# Designing a minibinder against a YhcH/YjgK/YiaL family protein

The surface this binder covers is a patch of strands and neighbouring loops on a YhcH/YjgK/YiaL family protein from Eubacteriales. The strands supply several hydrophobic side chains, while the loops carry acidic residues and a phenylalanine. The binder is a helical protein of 79 residues. None of these designs has been made or tested; structures and binding effects alike are computed.

Target sequence: MVIDKIENFNMYCTNEVMKKACEFMKTHDFSKDSTGVHKIEGEDFFYVIAEYDTKNLEDGFWESHKKYIDVHYMKKGDEKIYYGNFDDMKILKDYDETGDCYILDGESQGEVIVKEESFALCYPQDVHMPGIKVNNNISIRKVIFKIPM

Starting binder: MFTEEDKRALFAALRARARGEISIPQYKSEIREIAEAHGLGATDEDYERFIKFFTRGLRKGKSKEEIAEELLALIRENR

Folding the sequences together gives this model.
Amino acid sequence: MVIDKIENFNMYCTNEVMKKACEFMKTHDFSKDSTGVHKIEGEDFFYVIAEYDTKNLEDGFWESHKKYIDVHYMKKGDEKIYYGNFDDMKILKDYDETGDCYILDGESQGEVIVKEESFALCYPQDVHMPGIKVNNNISIRKVIFKIPM
Amino acid sequence: MFTEEDKRALFAALRARARGEISIPQYKSEIREIAEAHGLGATDEDYERFIKFFTRGLRKGKSKEEIAEELLALIRENR
């Protein structure tokens, strides 16, 4: 899992789809996009506008993905994301192809704070519990890029 | 009796709302559509309570079917 400021995202682009997503991030104004899925004609990546109040730890759940790399790009507010490696976690629910999702359980191996204009890059092995409050429950706006593996 | 389609739609709406990937009005509309087809209603407090019930159920490893059935039972009990 990678955490950094969005201005450094290009340092982590390992394929052409990620490079295209990076250029889109630099040029697109996300402030007027509606909540939900946004597909881009001619591109292999898509993004999701997620808006919610940050949660208490007991209200979070562990998930990972198989088809897509996630980039959690914070536009408004902050959140805590807990991390564990897939090989160290217990699968509670087998892979849901419709949601591109495993549900897991296990001990946290660490946590990060994703601040405004920062990102968390989650590969398929990065089991994560996003959306946890830093100090208080606050309203956030996050862009989640889905980049094919 | 709720169909398998109803349970899938309920689970999908709850998951999307828990991730913030649909708006609150859209979430309420989707849940209301399912509940009203079976003569049931829900309050604004119920809609938020359903999200907490859903996420805690996932954390306990409940199946989507188990979560959907328990949630629908919860809606009936609040009459």
């Amino acid at each position: 899992m990678v955490i950094d400021k969005i201005e450094n995202f290009n340092m982590y682009c390992t394929n052409e789809v990620m490079k295209k997503a990076c250029e889109f991030m630099k040029t697109h104004d996300f402030s007027k996009d509606s909540t939900g899925v946004h597909k881009i004609e001619g591109e292999d990546f898509f993004y999701v506008i997620a808006e919610y109040d940050t949660k208490n730890l007991e209200d979070g759940f562990w998930e990972s993905h198989k088809k897509y790399i996630d980039v959690h790009y914070m536009k408004k507010g902050d959140e805590k994301i807990y991390y564990g490696n897939f090989d160290d976690m217990k699968i509670l629910k087998d892979y849901d192809e419709t949601g591109d999702c495993y549900i897991l359980d296990g001990e946290s191996q660490g946590e990060v704070i994703v601040k405004e204009e920062s990102f968390a890059l989650c590969y398929p092995q990065d089991v994560h519990m996003p959306g946890i409050k830093v100090n208080n429950n606050i309203s956030i706006r996050k862009v989640i890029f889905k980049i094919p593996m | 009796m709720f169909t398998e389609e109803d349970k899938r739609a309920l689970f999908a709406a709850l998951r999307a709302r828990a991730r913030g990937e649909i708006s609150i009005p859209q979430y309420k509309s989707e849940i209301r559509e399912i509940a009203e087809a079976h003569g049931l209603g829900a309050t604004d407090e119920d809609y938020e309570r359903f999200i907490k019930f859903f996420t805690r159920g996932l954390r306990k490893g409940k199946s989507k079917e188990e979560i959907a059935e328990e949630l629908l039972a919860l809606i009936r009990e609040n009459r």

I label target residues as such; all others belong to the binder. Each candidate is built on the reference, meaning the best design so far, and its substitutions carry forward only where I say so.

## The end of helix 3 and the flank of helix 1

The first candidate combines R59D and K62W. R59 hydrogen-bonds to the backbone of target L57, E58 and G60, while K62 grazes target K93. Scoring the pair suggests far poorer binding. No reliable bound arrangement emerges. Aspartate is short and cannot donate arginine's hydrogen bonds, which is a plausible cause, though the tryptophan may contribute.

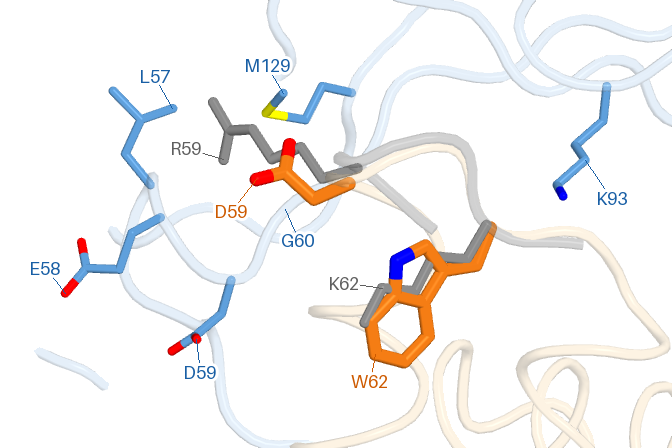
R59D and K62W near target L57 to G60 and K93, with old side chains gray, new ones orange and target residues blue. These views use one predicted model apiece and draw its polar contacts as dashes; the text goes by what most predictions agree on, which may be fewer bonds.

R8E and F11Y change two helix 1 residues without lasting target contacts. Compared with the reference, this candidate is predicted to enhance affinity, and both substitutions carry forward. E8 still makes no steady contact and Y11 only brushes target K93 and D96, so the contacts hardly explain the gain.

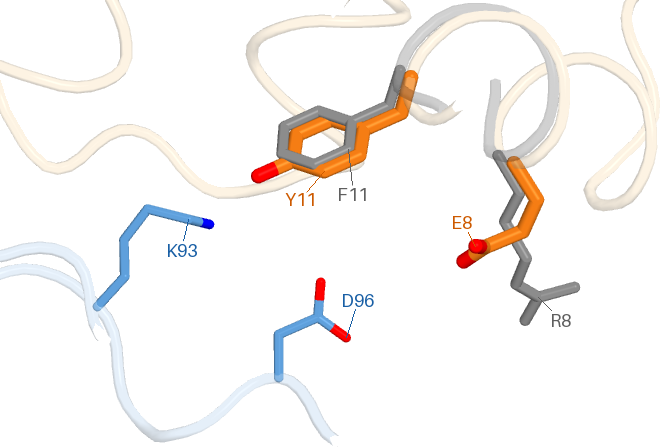
F11Y and R8E, with target K93 and D96.

R59L replaces the arginine, now bonded to the backbone of target L57 and G60, and G61Y replaces a loop glycine that skims target L92 and K93. Relative to the reference, the modelled association is much weaker. The binder finds no convincing placement. Leucine's side chain cannot hydrogen-bond, and tyrosine may strain or crowd the loop.

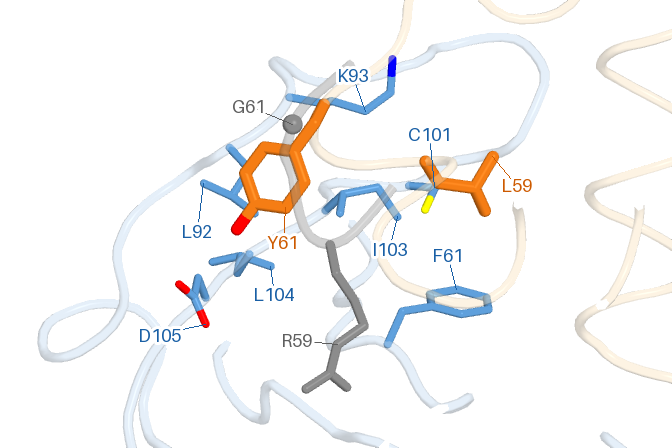
R59L and G61Y overlaid on the reference pose, near target F61, L92, K93 and I103.

## Around the two contact loops

Next come R19F and E21D. R19, at the end of helix 1, forms a salt bridge with target E63, and E21 in the following loop rests against target V48. The pair is expected to render the binder far less potent. F19 lies against target F61 and C101, but the bridge is gone, D21 scarcely reaches target V48, and G20 loses its backbone hydrogen bond with target E51. The aromatic packing apparently cannot repay those losses.

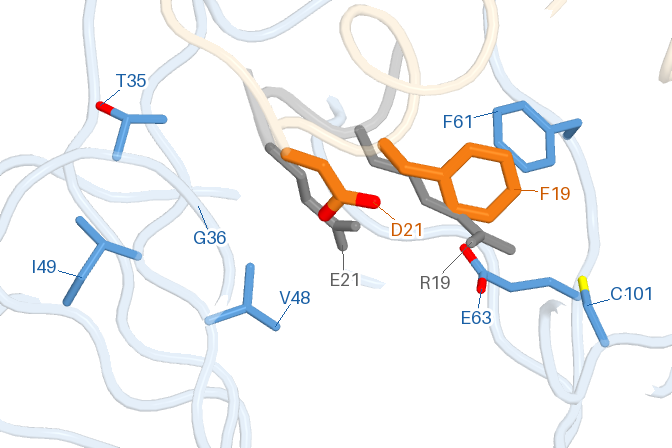
R19F and E21D, with target V48, F61, E63 and C101.

S23D and G61E put an acid in each loop, where S23 lightly touches target T35 and G61 skims target L92 and K93. Here's my read of the prediction: probably a large loss in affinity. That is despite E61 forming a salt bridge with target K90 and leaning on target L92. Losing glycine's backbone freedom may cost more than these contacts return, although D23, still grazing target T35, could share the blame.

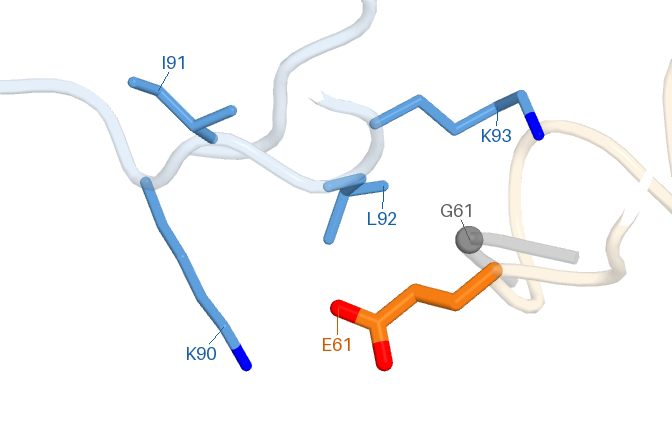
G61E beside target K90, L92 and K93.

R59Q and K64N swap two positive residues for amides. R59 bonds to the target backbone and lies against target E58 and F61; K64, on helix 4, pairs with target D96. Scoring them suggests better binding, and this becomes the reference. Q59 hydrogen-bonds to the backbone of target E58 and G60, and N64 to target K93 and D96. Hydrogen bonding seems to matter more here than positive charge, though neither substitution is assessed alone.

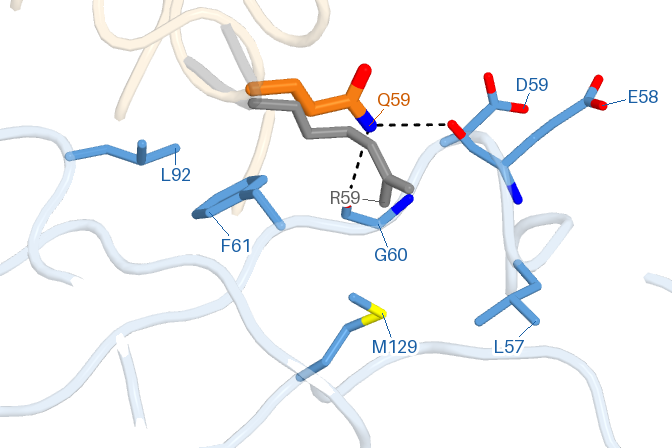
R59Q against target L57 to F61.

G20F and I22N alter the first loop, where G20 bonds backbone to backbone with target E51 and I22 just reaches target T35. Compared with the reference, they are predicted to reduce affinity sharply. The complex has no dependable structure. I suspect a phenyl ring cannot fit where the two backbones approach so closely.

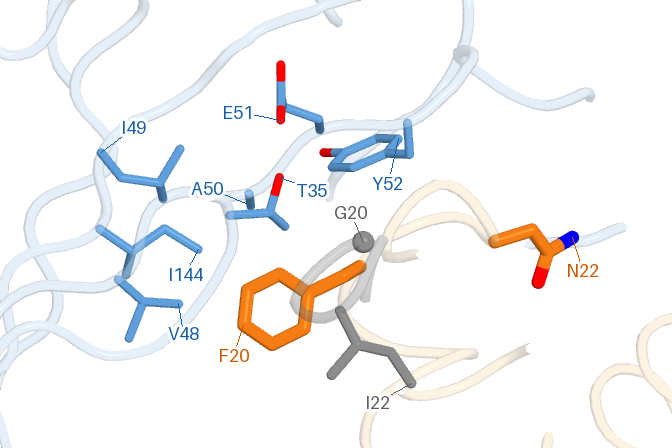
G20F and I22N overlaid on the reference pose, near target T35 and V48 to Y52.

E21P replaces the residue resting on target V48, and Q59E the amide bonded to target E58 and G60. Relative to the reference, the computed association weakens greatly, with no well-defined binding mode. Glutamate has glutamine's shape but lacks its donor group and brings negative charge to an acidic loop. Proline could separately distort the binder's first loop.

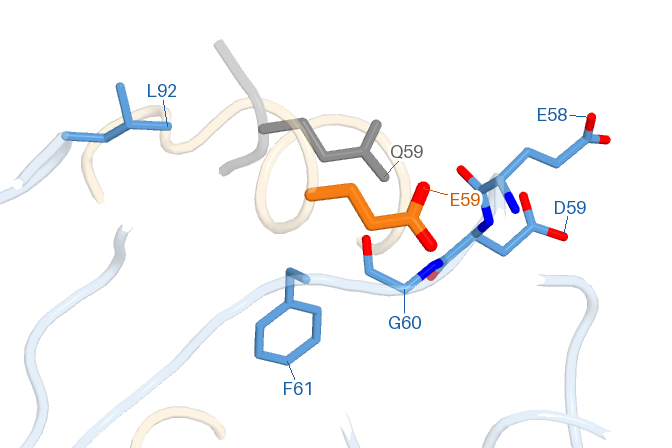
Q59E overlaid on the reference pose, beside target E58 to F61.

## Helices 1 and 3 against the acidic loops

R19H, S23G and R56E come together. R19 pairs with target E63, S23 grazes target T35, and R56 on helix 3 has no persistent partner in this reference. The set is predicted to render the binder less potent. H19 hydrogen-bonds to target E63 and contacts target F61, while R15 loses its salt bridge with target D96. G23 and E56 add no contacts. Weaker charge pairing with this acidic surface is a likely reason.

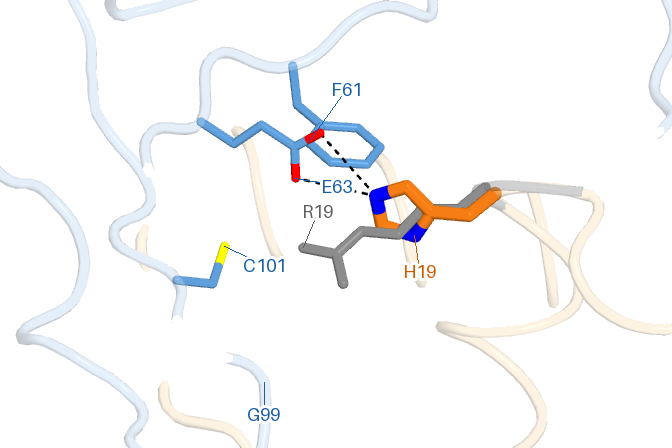
R19H among target F61, E63, G99 and C101.

L10I and R15L both sit in helix 1, where L10 has no regular target contact and R15 forms that bridge with target D96. My read of the modelling: probably a gain in affinity, so both are kept. L15 packs against target F61, I10 stays out of contact, and R19 gains a hydrogen bond to the backbone of target G99. The new packing and bond may outweigh an exposed salt bridge, which competes with water.

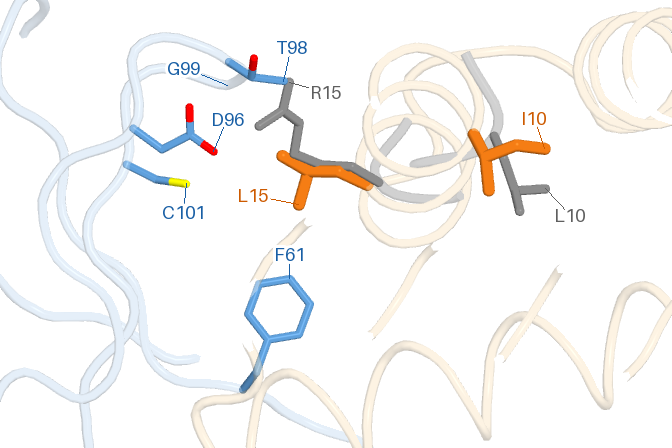
R15L and L10I, with target F61, D96 and G99.

I51L and R56K are conservative changes in helix 3. I51 has no stable target partner, while R56 now bridges to target D59 and bonds to the backbone of target E58. Scoring this candidate suggests essentially unchanged binding, and the reference stays. Neither new residue holds a target contact, so the arginine's interactions, which come and go between references, probably contribute little.

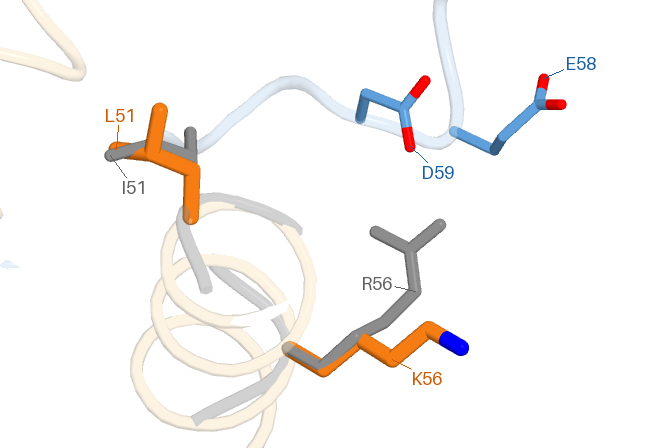
R56K and I51L, with target E58 and D59.

R19H returns, paired with E21Q. R19 engages target E63 and the backbone of target G99, and E21 lies on target V48. Compared with the reference, affinity is predicted to fall. Q21 keeps its packing, and H19 contacts and hydrogen-bonds to target E63. Shorter and mostly neutral, histidine seems an incomplete replacement for arginine's charge and reach.

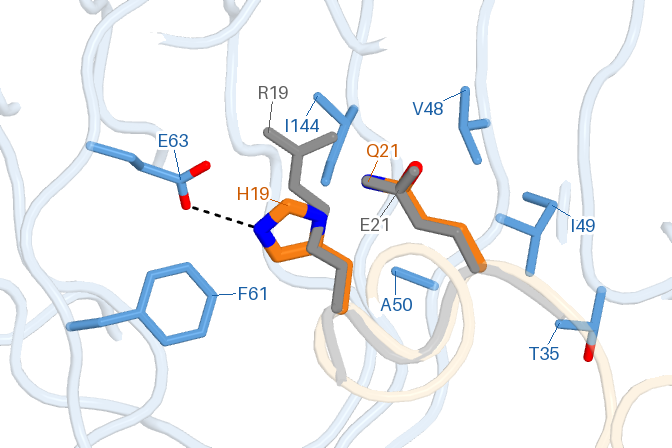
R19H and E21Q, with target V48, F61 and E63.

## The loops beside the target's strands

I22V and G61D change residues at the edge of contact, I22 with target T35 and G61 with target L92 and K93. Relative to the reference, the predicted association is far weaker. V22 remains peripheral and D61 settles against target L92, but hydrogen bonds from R19 to target G99 and from N64 to target D96 disappear. Replacing the glycine may shift how the whole binder sits.

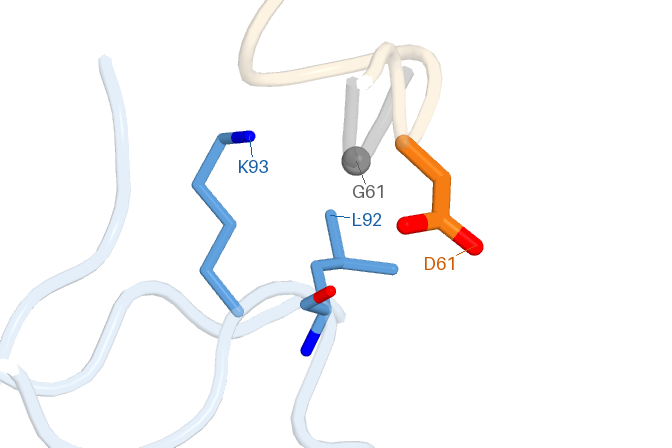
G61D beside target L92 and K93.

G61F, K62Q and S63Q rewrite the loop before helix 4. The backbone of K62 hydrogen-bonds to target K93, which both its neighbours brush. The trio is expected to render the binder much less potent. Q62 preserves that bond, and the binder's new F61 and Q63 only graze target K93. Meanwhile Q59 loses its bonds to the target backbone and N64 its bond to target D96, suggesting that the altered loop displaces the residues flanking it.

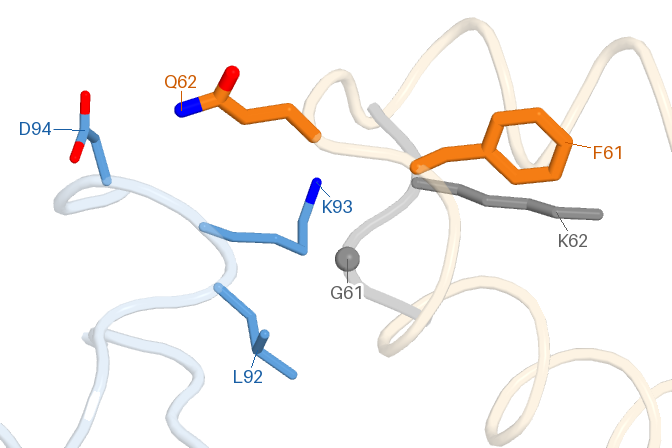
K62Q and G61F beside target L92, K93 and D94.

R19F now comes with I22L, replacing the arginine that holds target E63 and G99 and the isoleucine skimming target T35. My read on the computed result: probably a loss in affinity. F19 rests on target F61 and E63 without polar bonds, and L22 stays marginal. As with histidine, the missing salt bridge is the likeliest cause.

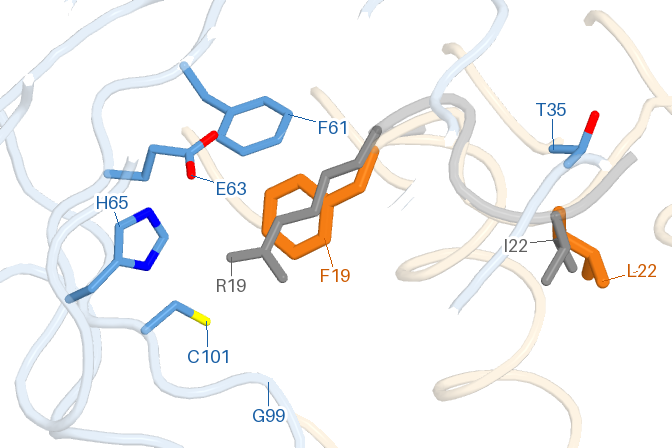
R19F and I22L, with target T35, F61, E63 and G99.

## Helix 3 and the surface around target F61

L58W, Q59Y and G61S enlarge three nearby residues. L58 nestles against target F61, K93 and I103, Q59 bonds to target E58 and G60, and G61 borders target L92 and K93. Scoring the combination suggests far poorer binding. W58 and S61 hold no target contacts, while Y59 meets target F61 and bonds through its backbone to target K93. The large rings may force a different seating, though losing glycine could also be responsible.

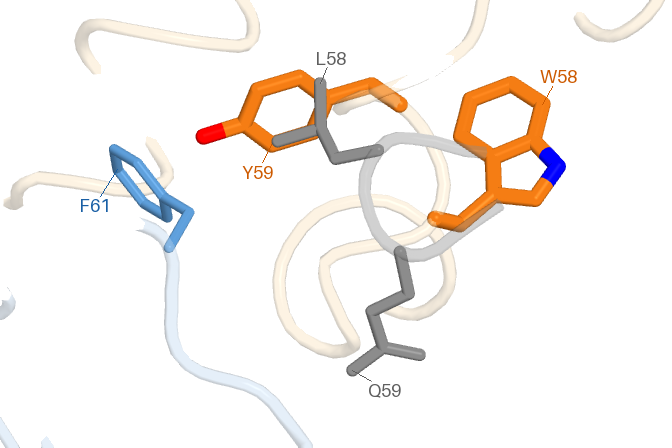
Q59Y and L58W near target F61, with the earlier binder overlaid on the new pose.

L14T, I31M and T55V fall in helices 1, 2 and 3. Of the old residues, only T55 consistently touches the target, at target D59. Compared with the reference, this candidate is predicted to bind more tightly, and all three are retained. V55 packs against target F61 as well as target D59. Exchanging a hydroxyl for a methyl plausibly suits the aromatic neighbour, but T14 and M31 could help indirectly without contacting the target.

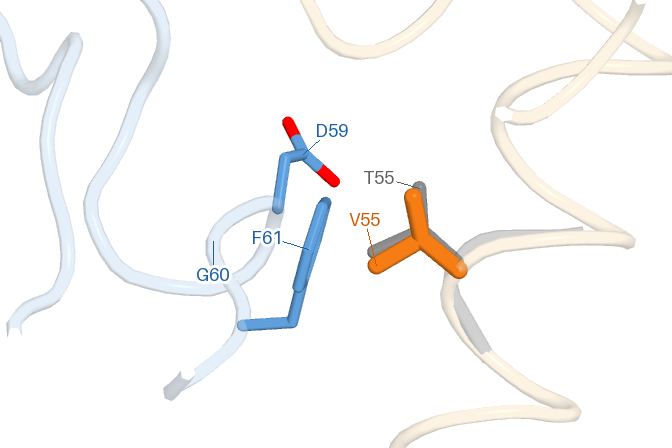
T55V beside target D59, G60 and F61.

R17P, S23V and V55L replace a helix 1 arginine bonded to the backbone of target E51, the serine near target T35, and the valine against target D59 and F61. Relative to the reference, the modelled association is drastically weaker. No trustworthy complex results. Proline probably disrupts the helix while removing the arginine's bond, so leucine's own effect is unclear.

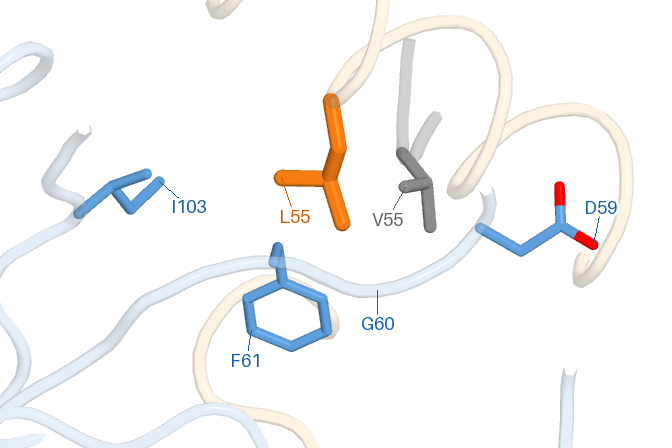
V55L with target D59, F61 and I103.

## What this target wants from a binder

The best design overall carries R8E, L10I, F11Y, L14T, R15L, I31M, T55V, R59Q and K64N. It is predicted to bind far better than the start, with a confidently modelled interface.

Final binder: MFTEEDKEAIYAATLARARGEISIPQYKSEMREIAEAHGLGATDEDYERFIKFFVRGLQKGKSNEEIAEELLALIRENR

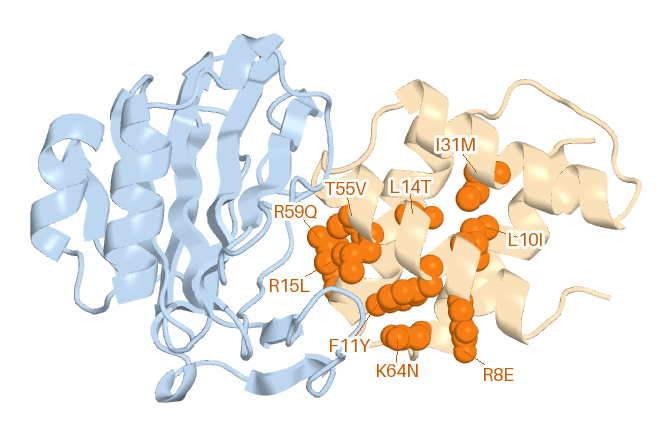
The final complex, with the target pale blue, the binder pale orange and side chains that differ from the start as orange spheres.

Around the end of helix 1, the predictions favor R17 and a compact G20 bonding to the backbone of target E51, with E21 long enough to rest on target V48. Position 19 does best as arginine, reaching target E63 and G99.

On helix 3, they favor modest aliphatic side chains, V55 and L58, around target F61, and a long, flexible hydrogen-bond donor such as Q59 for the backbone of target E58 and G60. Beyond that, they favor glycine at 61, with the K62 backbone bonding to target K93 and the amide N64 to target K93 and D96.

The predictions argue against rings at 19, 20 or 58, acidic or hydrophobic residues at 59, proline at 17 or 21, and every replacement tried for G61, even those that add contacts. Since the substitutions always come in groups, the repeated patterns at 19, 59 and 61 are the firmest guide to what to avoid.